# Minibinder variants against a DUF4258 domain-containing protein

The target was a bacterial DUF4258 domain-containing protein.

Target sequence: MKRIRLSTHACEQALERGATEAEAEEAIRKGSREPATRGREMCRYNFVFNRTWQGKRYSIKQVAPVIKEEANEIVVITVYTFYF

Starting binder sequence: QEPIRARPDELVFRGDVVAFSTYNPDALAVLRDNRLRARMPDDEVFTWDLRLRGDTAEIFSNGELLLRFRARYVQ

In silico complex, binder last:
Amino acid sequence: MKRIRLSTHACEQALERGATEAEAEEAIRKGSREPATRGREMCRYNFVFNRTWQGKRYSIKQVAPVIKEEANEIVVITVYTFYF
Amino acid sequence: QEPIRARPDELVFRGDVVAFSTYNPDALAVLRDNRLRARMPDDEVFTWDLRLRGDTAEIFSNGELLLRFRARYVQ
């Protein structure tokens, strides 16, 4: 397995958007992959949530890291989340 | 024009513009070809497949049903 490295920006975005590094890594290893901008890839993975986020209750948290896969590592550029 | 407000279990449509309850406050989506497309501020585009049946909207991710929402239409 390649090493996964979150950029500083990705760490900040994950924290702000309610995703942990472990969740981002799980989304990369187990999630779907699709093309993103600038030759990057977007991963997506759905976590059962059934909790409140910022005053509203949601059933699912989708964690979507945008990555650049290199020869020896996977670099996480940013992390998006969607709550359903 | 008033902001679109959606409850957690709704998709709200104003023409082609779709609002749904999500943490990401910039995730206004556009419906085209049975897909929701949301453009983020840094130009990433997210899509979900959508099936509309009357007042029910089903959202799919990777061909798998994600959730079933009530569809509400506003002017």
């Amino acid at each position: 397995m390649k090493r996964i490295r979150l950029s500083t920006h990705a760490c900040e975005q994950a924290l702000e958007r309610g995703a942990t590094e472990a969740e981002a890594e799980e989304a990369i290893r187990k999630g779907s992959r699709e093309p993103a901008t600038r030759g990057r890839e977007m991963c997506r993975y759905n976590f059962v949530f059934n909790r409140t986020w910022q005053g509203k209750r949601y059933s699912i948290k989708q964690v979507a890291p945008v990555i650049k896969e290199e020869a020896n590592e996977i670099v996480v550029i940013t992390v998006y989340t969607f709550y359903f | 024009q008033e902001p679109i407000r959606a409850r957690p279990d709704e998709l709200v449509f104003r023409g082609d513009v779709v609002a749904f309850s999500t943490y990401n406050p910039d995730a206004l989506a556009v419906l085209r070809d049975n897909r929701l497309r949301a453009r983020m501020p840094d130009d990433e585009v997210f899509t979900w497949d959508l099936r509309l049946r009357g007042d029910t909207a089903e959202i799919f991710s990777n061909g798998e049903l994600l959730l079933r929402f009530r569809a509400r239409y506003v002017q």

All structures and binding outcomes here were computed predictions, not laboratory measurements.

## Strands and loops facing target Tyr80 to Phe84

Incorporating p.Asp42Met into the starting binder reduced predicted affinity. Asp42, in a binder loop, had hydrogen-bonded to target Tyr80. Methionine lacks the carboxylate that made this bond, but the variant could not be placed reliably on the target, so the cause stayed uncertain. The starting design remained the current lead.

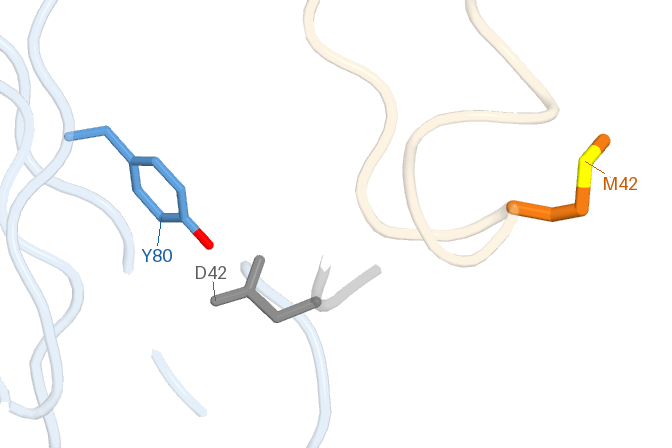
p.Asp42Met overlaid on the earlier pose near target Tyr80, with the old side chain gray, the new one orange and target residues blue. In every panel, a dashed line is a polar contact in that particular model; the text counts only contacts that most of the models share.

The variant combining p.Phe46Ala and p.Leu66Lys looked like a worse binder than the current lead in the prediction. Phe46, on binder strand 5, had rested against target Met42, Arg44, Ala64, Tyr80 and Phe82, and Leu66, on binder strand 7, against target Asn46, Ile60 and Phe84. No dependable complex emerged. Removing the ring or charging a hydrophobic contact could each have been responsible.

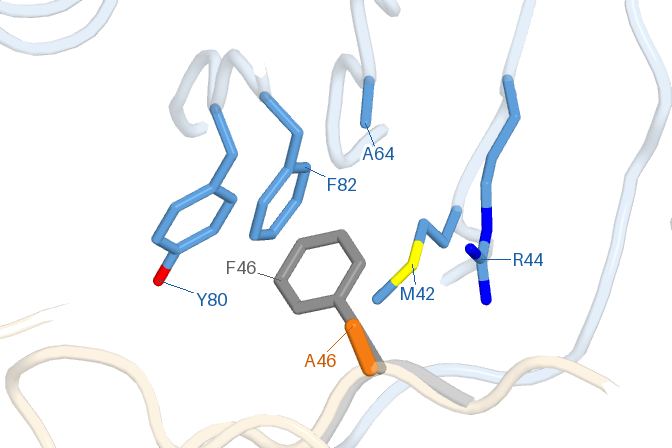
p.Phe46Ala overlaid on the earlier pose, with target Met42, Arg44, Ala64, Tyr80 and Phe82.

With p.Leu67Ile and p.Phe69Trp together, modelled binding worsened. Both original residues, on binder strand 7, had contacted target Phe84, and binder Leu67 had also reached target Ile60. Extra bulk or altered branching may have fitted poorly there, although the variant's placement was too uncertain to tell.

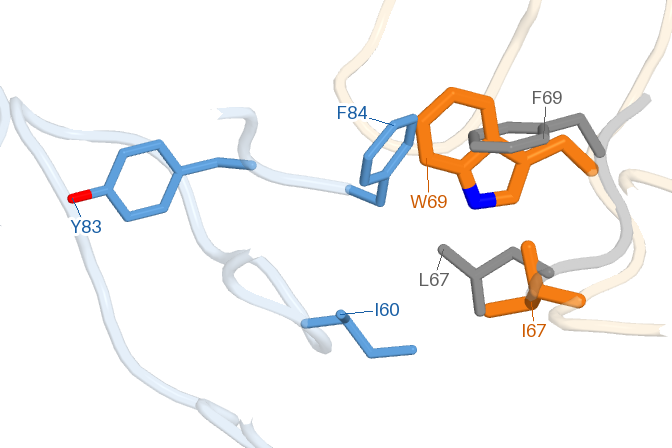
p.Leu67Ile and p.Phe69Trp overlaid on the earlier pose, with target Ile60, Tyr83 and Phe84.

Relative to the current lead, p.Thr22Lys gave a poorer predicted binder. This loop threonine had only brushed target Tyr58, Phe82 and Tyr83. A long, charged side chain may have been hard to accommodate there, but no trustworthy binding mode was available to confirm it.

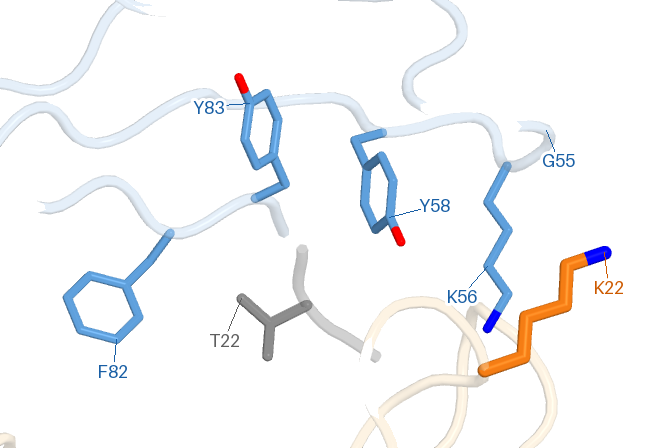
p.Thr22Lys overlaid on the earlier pose near target Lys56, Tyr58, Phe82 and Tyr83.

Computed affinity following p.Phe20Ile turned out about the same. On binder strand 2, isoleucine lay against target Phe84 as phenylalanine had, suggesting that this contact did not need a ring. Binder Ser21 lost its hydrogen bond to target Tyr58, and the current lead stayed as it was.

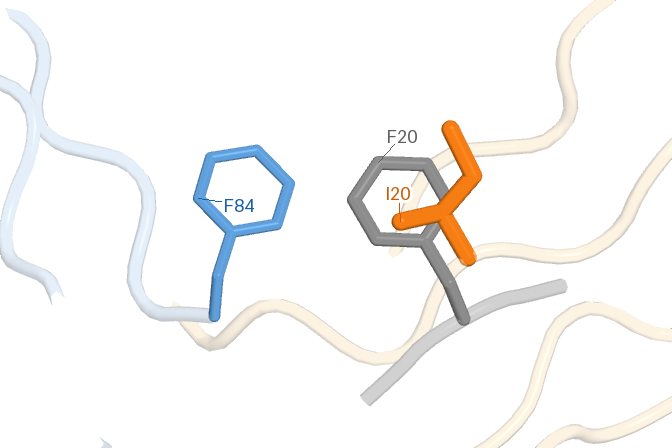
p.Phe20Ile beside target Phe84.

Introducing p.Trp48Met lowered predicted affinity. Trp48, on binder strand 5, had hydrogen-bonded to target Gln62 while lying against target Phe82 and Phe84. The variant had no well-defined position on the target. Methionine is hydrophobic but offers neither a broad ring nor a hydrogen-bond donor, and either loss could have mattered.

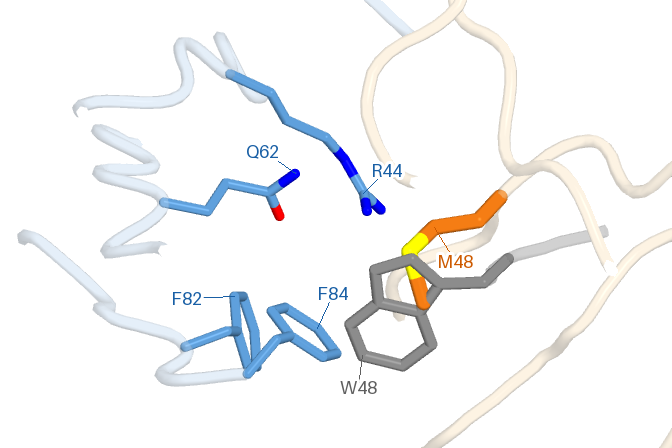
p.Trp48Met with target Arg44, Gln62, Phe82 and Phe84.

The p.Trp48Asp variant also looked weaker than the current lead when modelled, and its geometry was unresolved. Aspartate can accept hydrogen bonds, but a small, charged group was probably a poor substitute for tryptophan against the target's phenylalanines.

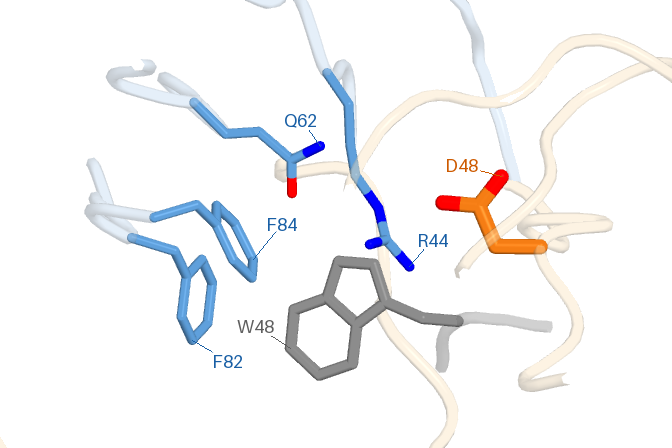
p.Trp48Asp overlaid on the earlier pose, with target Arg44, Gln62, Phe82 and Phe84.

For p.Met40Val, predicted binding worsened. Met40, on binder strand 4, had packed against target Tyr80 and Phe82. The shorter, branched valine may not have reached those rings, though its contacts could not be established. The starting design was still the current lead.

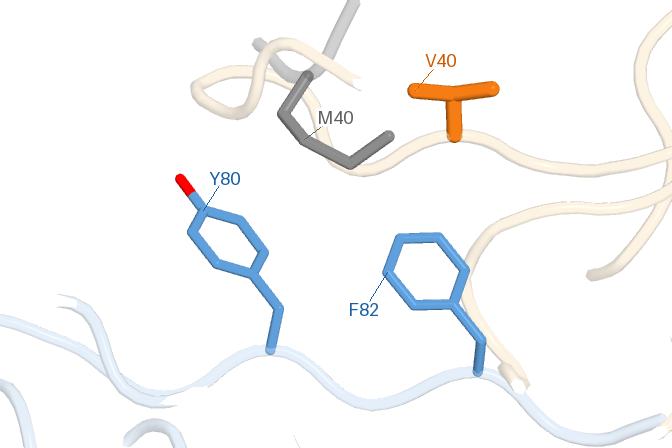
p.Met40Val overlaid on the earlier pose, with target Tyr80 and Phe82.

## Around target Trp53 and Phe84

Compared with the current lead, p.Tyr23Gly made a better predicted binder and was carried forward. The loop tyrosine had hydrogen-bonded to the backbone of target Glu16 and contacted target Arg17, Trp53, Gln54 and Tyr83. Glycine instead bonded through its backbone to target Trp53, and binder Thr22 gained a backbone-to-backbone hydrogen bond with target Tyr83. Glycine's small size and flexibility probably let the loop settle into main-chain pairing that outweighed the lost side-chain contacts.

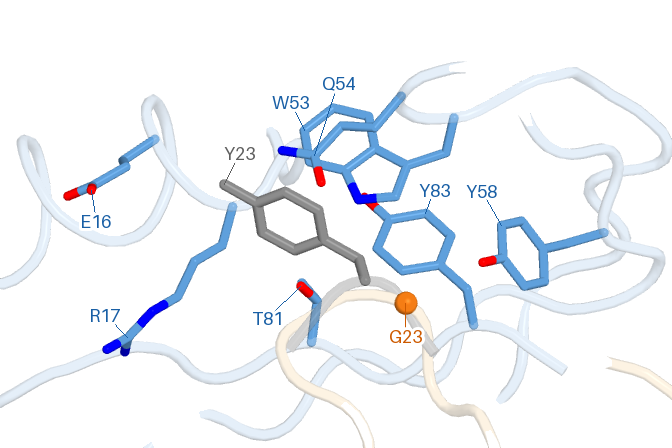
p.Tyr23Gly among target Glu16, Arg17, Trp53, Gln54 and Tyr83.

Predicted affinity following p.Leu67Ala and p.Phe69Lys turned out far higher, and this variant became the current lead. Binder Ala67 still met target Phe84 but no longer target Ile60, while binder Lys69 only grazed target Phe84. Elsewhere, binder Ile59 came against target Phe84, binder Pro8 met target Lys56, and binder Glu64 hydrogen-bonded to target Asn46. Less bulk on strand 7 may have let the binder seat differently, but neither mutation was tested alone.

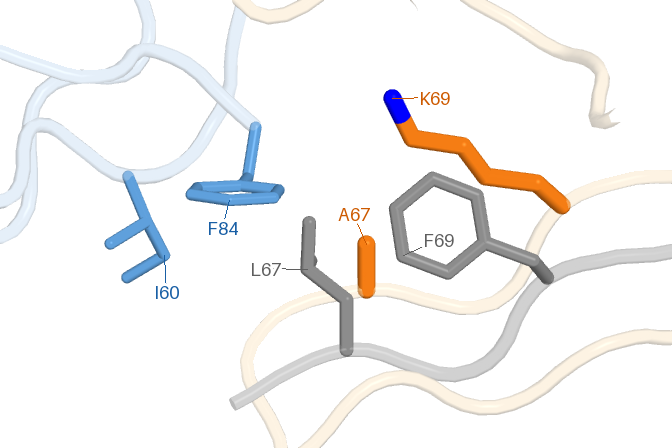
p.Leu67Ala and p.Phe69Lys with target Ile60 and Phe84.

## Around target Tyr80, Phe82 and Ile60

Incorporating p.Asp42Phe did not appreciably alter predicted affinity, and it was not kept. The aspartate's hydrogen bond and packing with target Tyr80 gave way to glancing contacts with target Gln13, Arg17, Arg38 and Tyr80. New hydrogen bonds may have compensated, joining binder Asn24 to the backbone of target Thr81 and the backbone of binder Pro41 to target Tyr80.

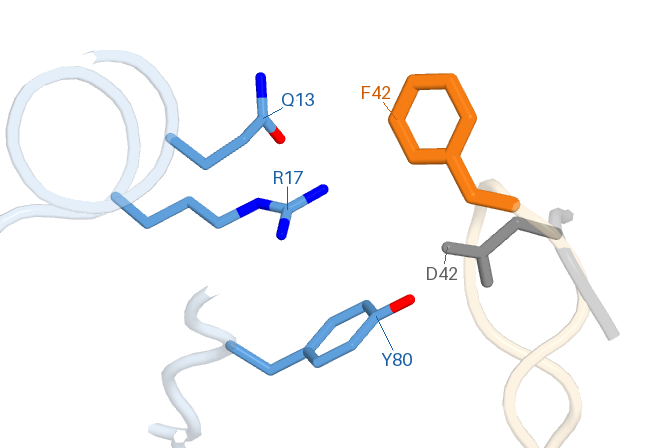
p.Asp42Phe with target Gln13, Arg17 and Tyr80.

The p.Ala27Val variant looked like a better binder in the prediction and replaced the current lead. Alanine, on binder strand 3, had made no consistent contact, whereas valine reached target Phe82. Its added methyl groups plausibly filled spare room beside that ring.

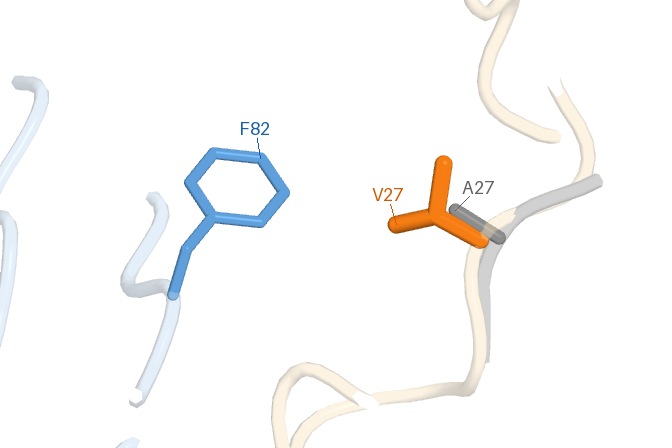
p.Ala27Val beside target Phe82.

With p.Leu65Lys, modelled binding held steady. The leucine, on binder strand 7, had only skimmed target Ile60, and lysine found no lasting partner. The position appeared peripheral enough to tolerate a charge, and the mutation was not retained.

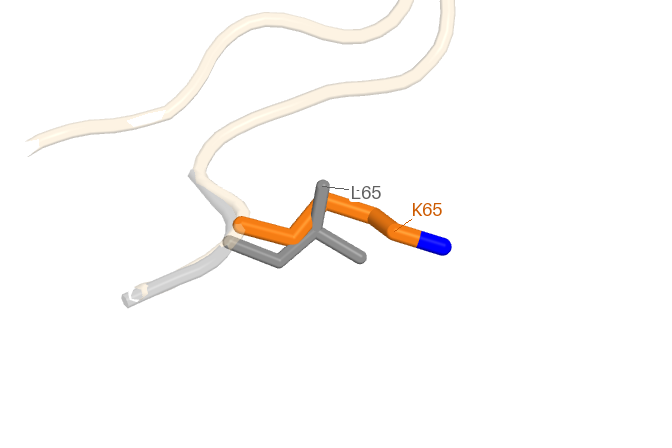
p.Leu65Lys, with no target residue close enough to be drawn.

Relative to the current lead, p.Asp42Ile made a far poorer predicted binder. Isoleucine still lay against target Tyr80 but lost the hydrogen bond, while binder Ser21 regained its bond to target Tyr58. The missing bond alone did not explain the drop, since phenylalanine had been tolerated. One possible difference was that the substitute bonds to target Tyr80 and Thr81 did not appear with isoleucine.

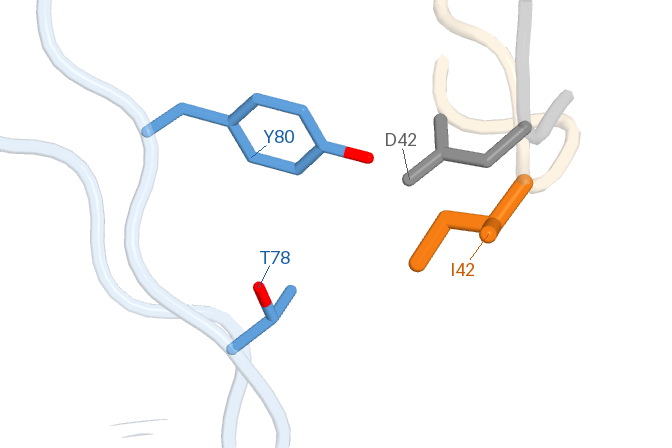
p.Asp42Ile with target Thr78 and Tyr80.

## Loops facing target Tyr83 and Ser32

Computed affinity following p.Thr22Leu and p.Gly23Trp turned out far lower. Binder Leu22 preserved threonine's packing against target Phe82 and Phe84 and its backbone bond with target Tyr83. Binder Trp23 lost the backbone bond to target Trp53 and only brushed target Thr81 and Tyr83. This fitted the idea that the loop preferred little bulk, although the effects of the two mutations could not be separated.

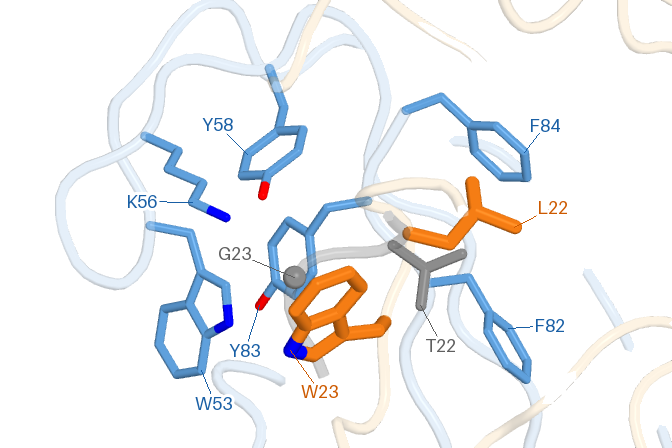
p.Thr22Leu and p.Gly23Trp near target Trp53, Phe82, Tyr83 and Phe84.

Introducing p.Asn62Asp left predicted affinity about the same, and it was not carried forward. In the current lead this loop asparagine made only marginal contact with target Ser32. The similarly shaped aspartate did likewise, so its charge apparently mattered little.

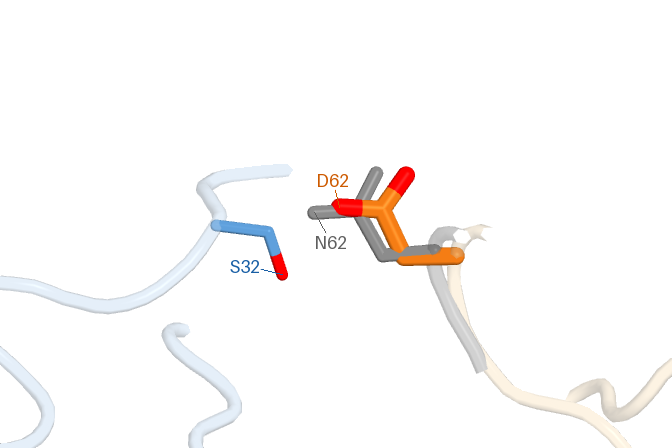
p.Asn62Asp beside target Ser32.

## Strands facing target Arg44, Phe82 and Phe84

The p.Phe46Tyr variant looked like a worse binder than the current lead when modelled. Tyrosine kept the contacts with target Met42, Tyr80 and Phe82 and added target Arg44. However, binder Glu44 exchanged its packing against target Met42 and Tyr80 for target Ala36. Accommodating the hydroxyl may have disturbed this neighbor on strand 5.

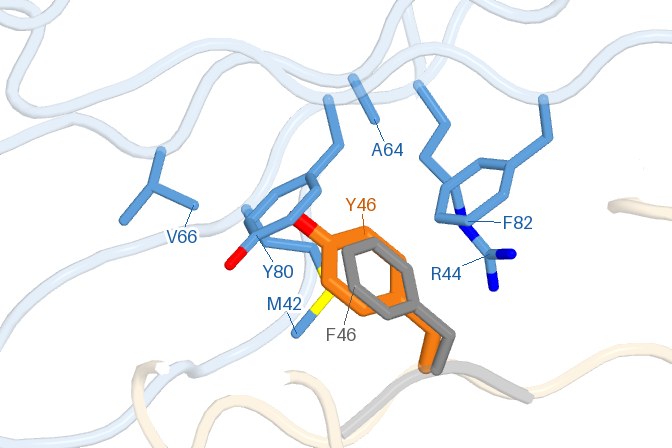
p.Phe46Tyr among target Met42, Arg44, Ala64, Val66, Tyr80 and Phe82.

When p.Phe20Ile was tried again, now in the current lead, predicted binding improved and the mutation was kept. Binder Ile20 touched target Phe84 only lightly, but binder Lys69 now settled against that ring and binder Ser21 hydrogen-bonded to target Tyr58. The same mutation had been neutral in the starting design, so its value seemed to depend on the intervening changes, perhaps those around target Phe84.

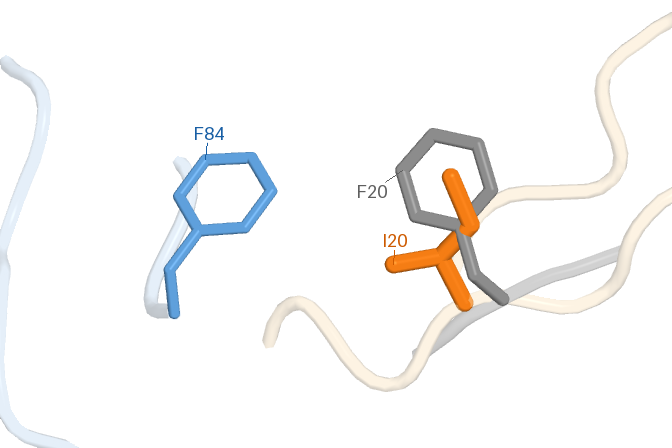
p.Phe20Ile next to target Phe84.

Against the current lead, p.Trp48His made a far poorer predicted binder. Histidine hydrogen-bonded to target Arg44 as well as Gln62 and still met target Phe84, but no longer covered target Phe82. Binder Val27 also lost that ring, and binder Asp42 lost its bond and packing with target Tyr80. Binder Asn24 and Pro41 gained hydrogen bonds to target Thr81 and Tyr80, respectively. The extra polar contacts apparently could not replace the lost packing.

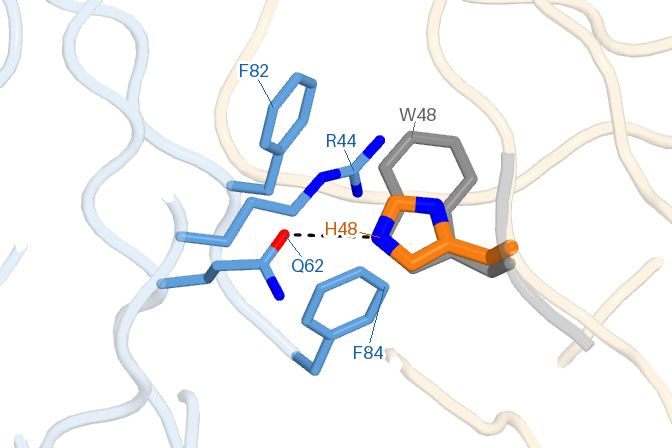
p.Trp48His with target Arg44, Gln62, Phe82 and Phe84.

## The whole interface

The best design carried p.Phe20Ile, p.Tyr23Gly, p.Ala27Val, p.Leu67Ala and p.Phe69Lys. It was predicted to bind far better than the starting design, with a confidently modelled interface.

Final binder sequence: QEPIRARPDELVFRGDVVAISTGNPDVLAVLRDNRLRARMPDDEVFTWDLRLRGDTAEIFSNGELLARKRARYVQ

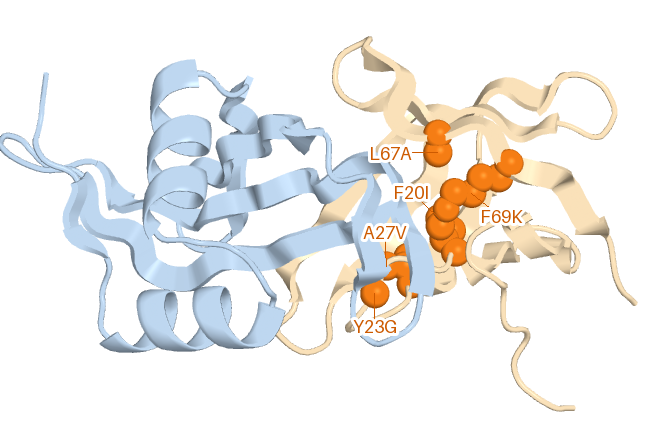
The final complex, with the target pale blue, the binder pale orange and side chains that differ from the start as orange spheres.

The predictions favored close hydrophobic cover of target Tyr80, Phe82 and Phe84. On the binder, this meant methionine at 40, phenylalanine at 46, valine at 27 and tryptophan at 48, which also bonded to target Gln62. Target Phe84 was further enclosed by binder Ile59, Leu66 and Lys69, in a setting with smaller side chains at binder positions 20 and 67.

Around this core, the favored design had glycine at 23 and paired the backbones of binder Thr22 and target Tyr83. Other hydrogen bonds joined binder Ser21, Asp42, Glu44, Thr47, Ser61 and Glu64 to target Tyr58, Tyr80, Thr37, Arg44, Gln62 and Asn46, respectively, and binder Asp26 formed a salt bridge with target Lys56.

In the binder, the predictions disfavored every tested replacement of Trp48, along with tyrosine at 46, valine at 40, lysine at 22, and methionine or isoleucine at 42. They also disfavored the pairs that put tryptophan at 23 or 69, or combined alanine at 46 with lysine at 66. Overall, they favored keeping the central aromatic contacts, filling the gap beside target Phe82 and limiting bulk near target Trp53 and Phe84.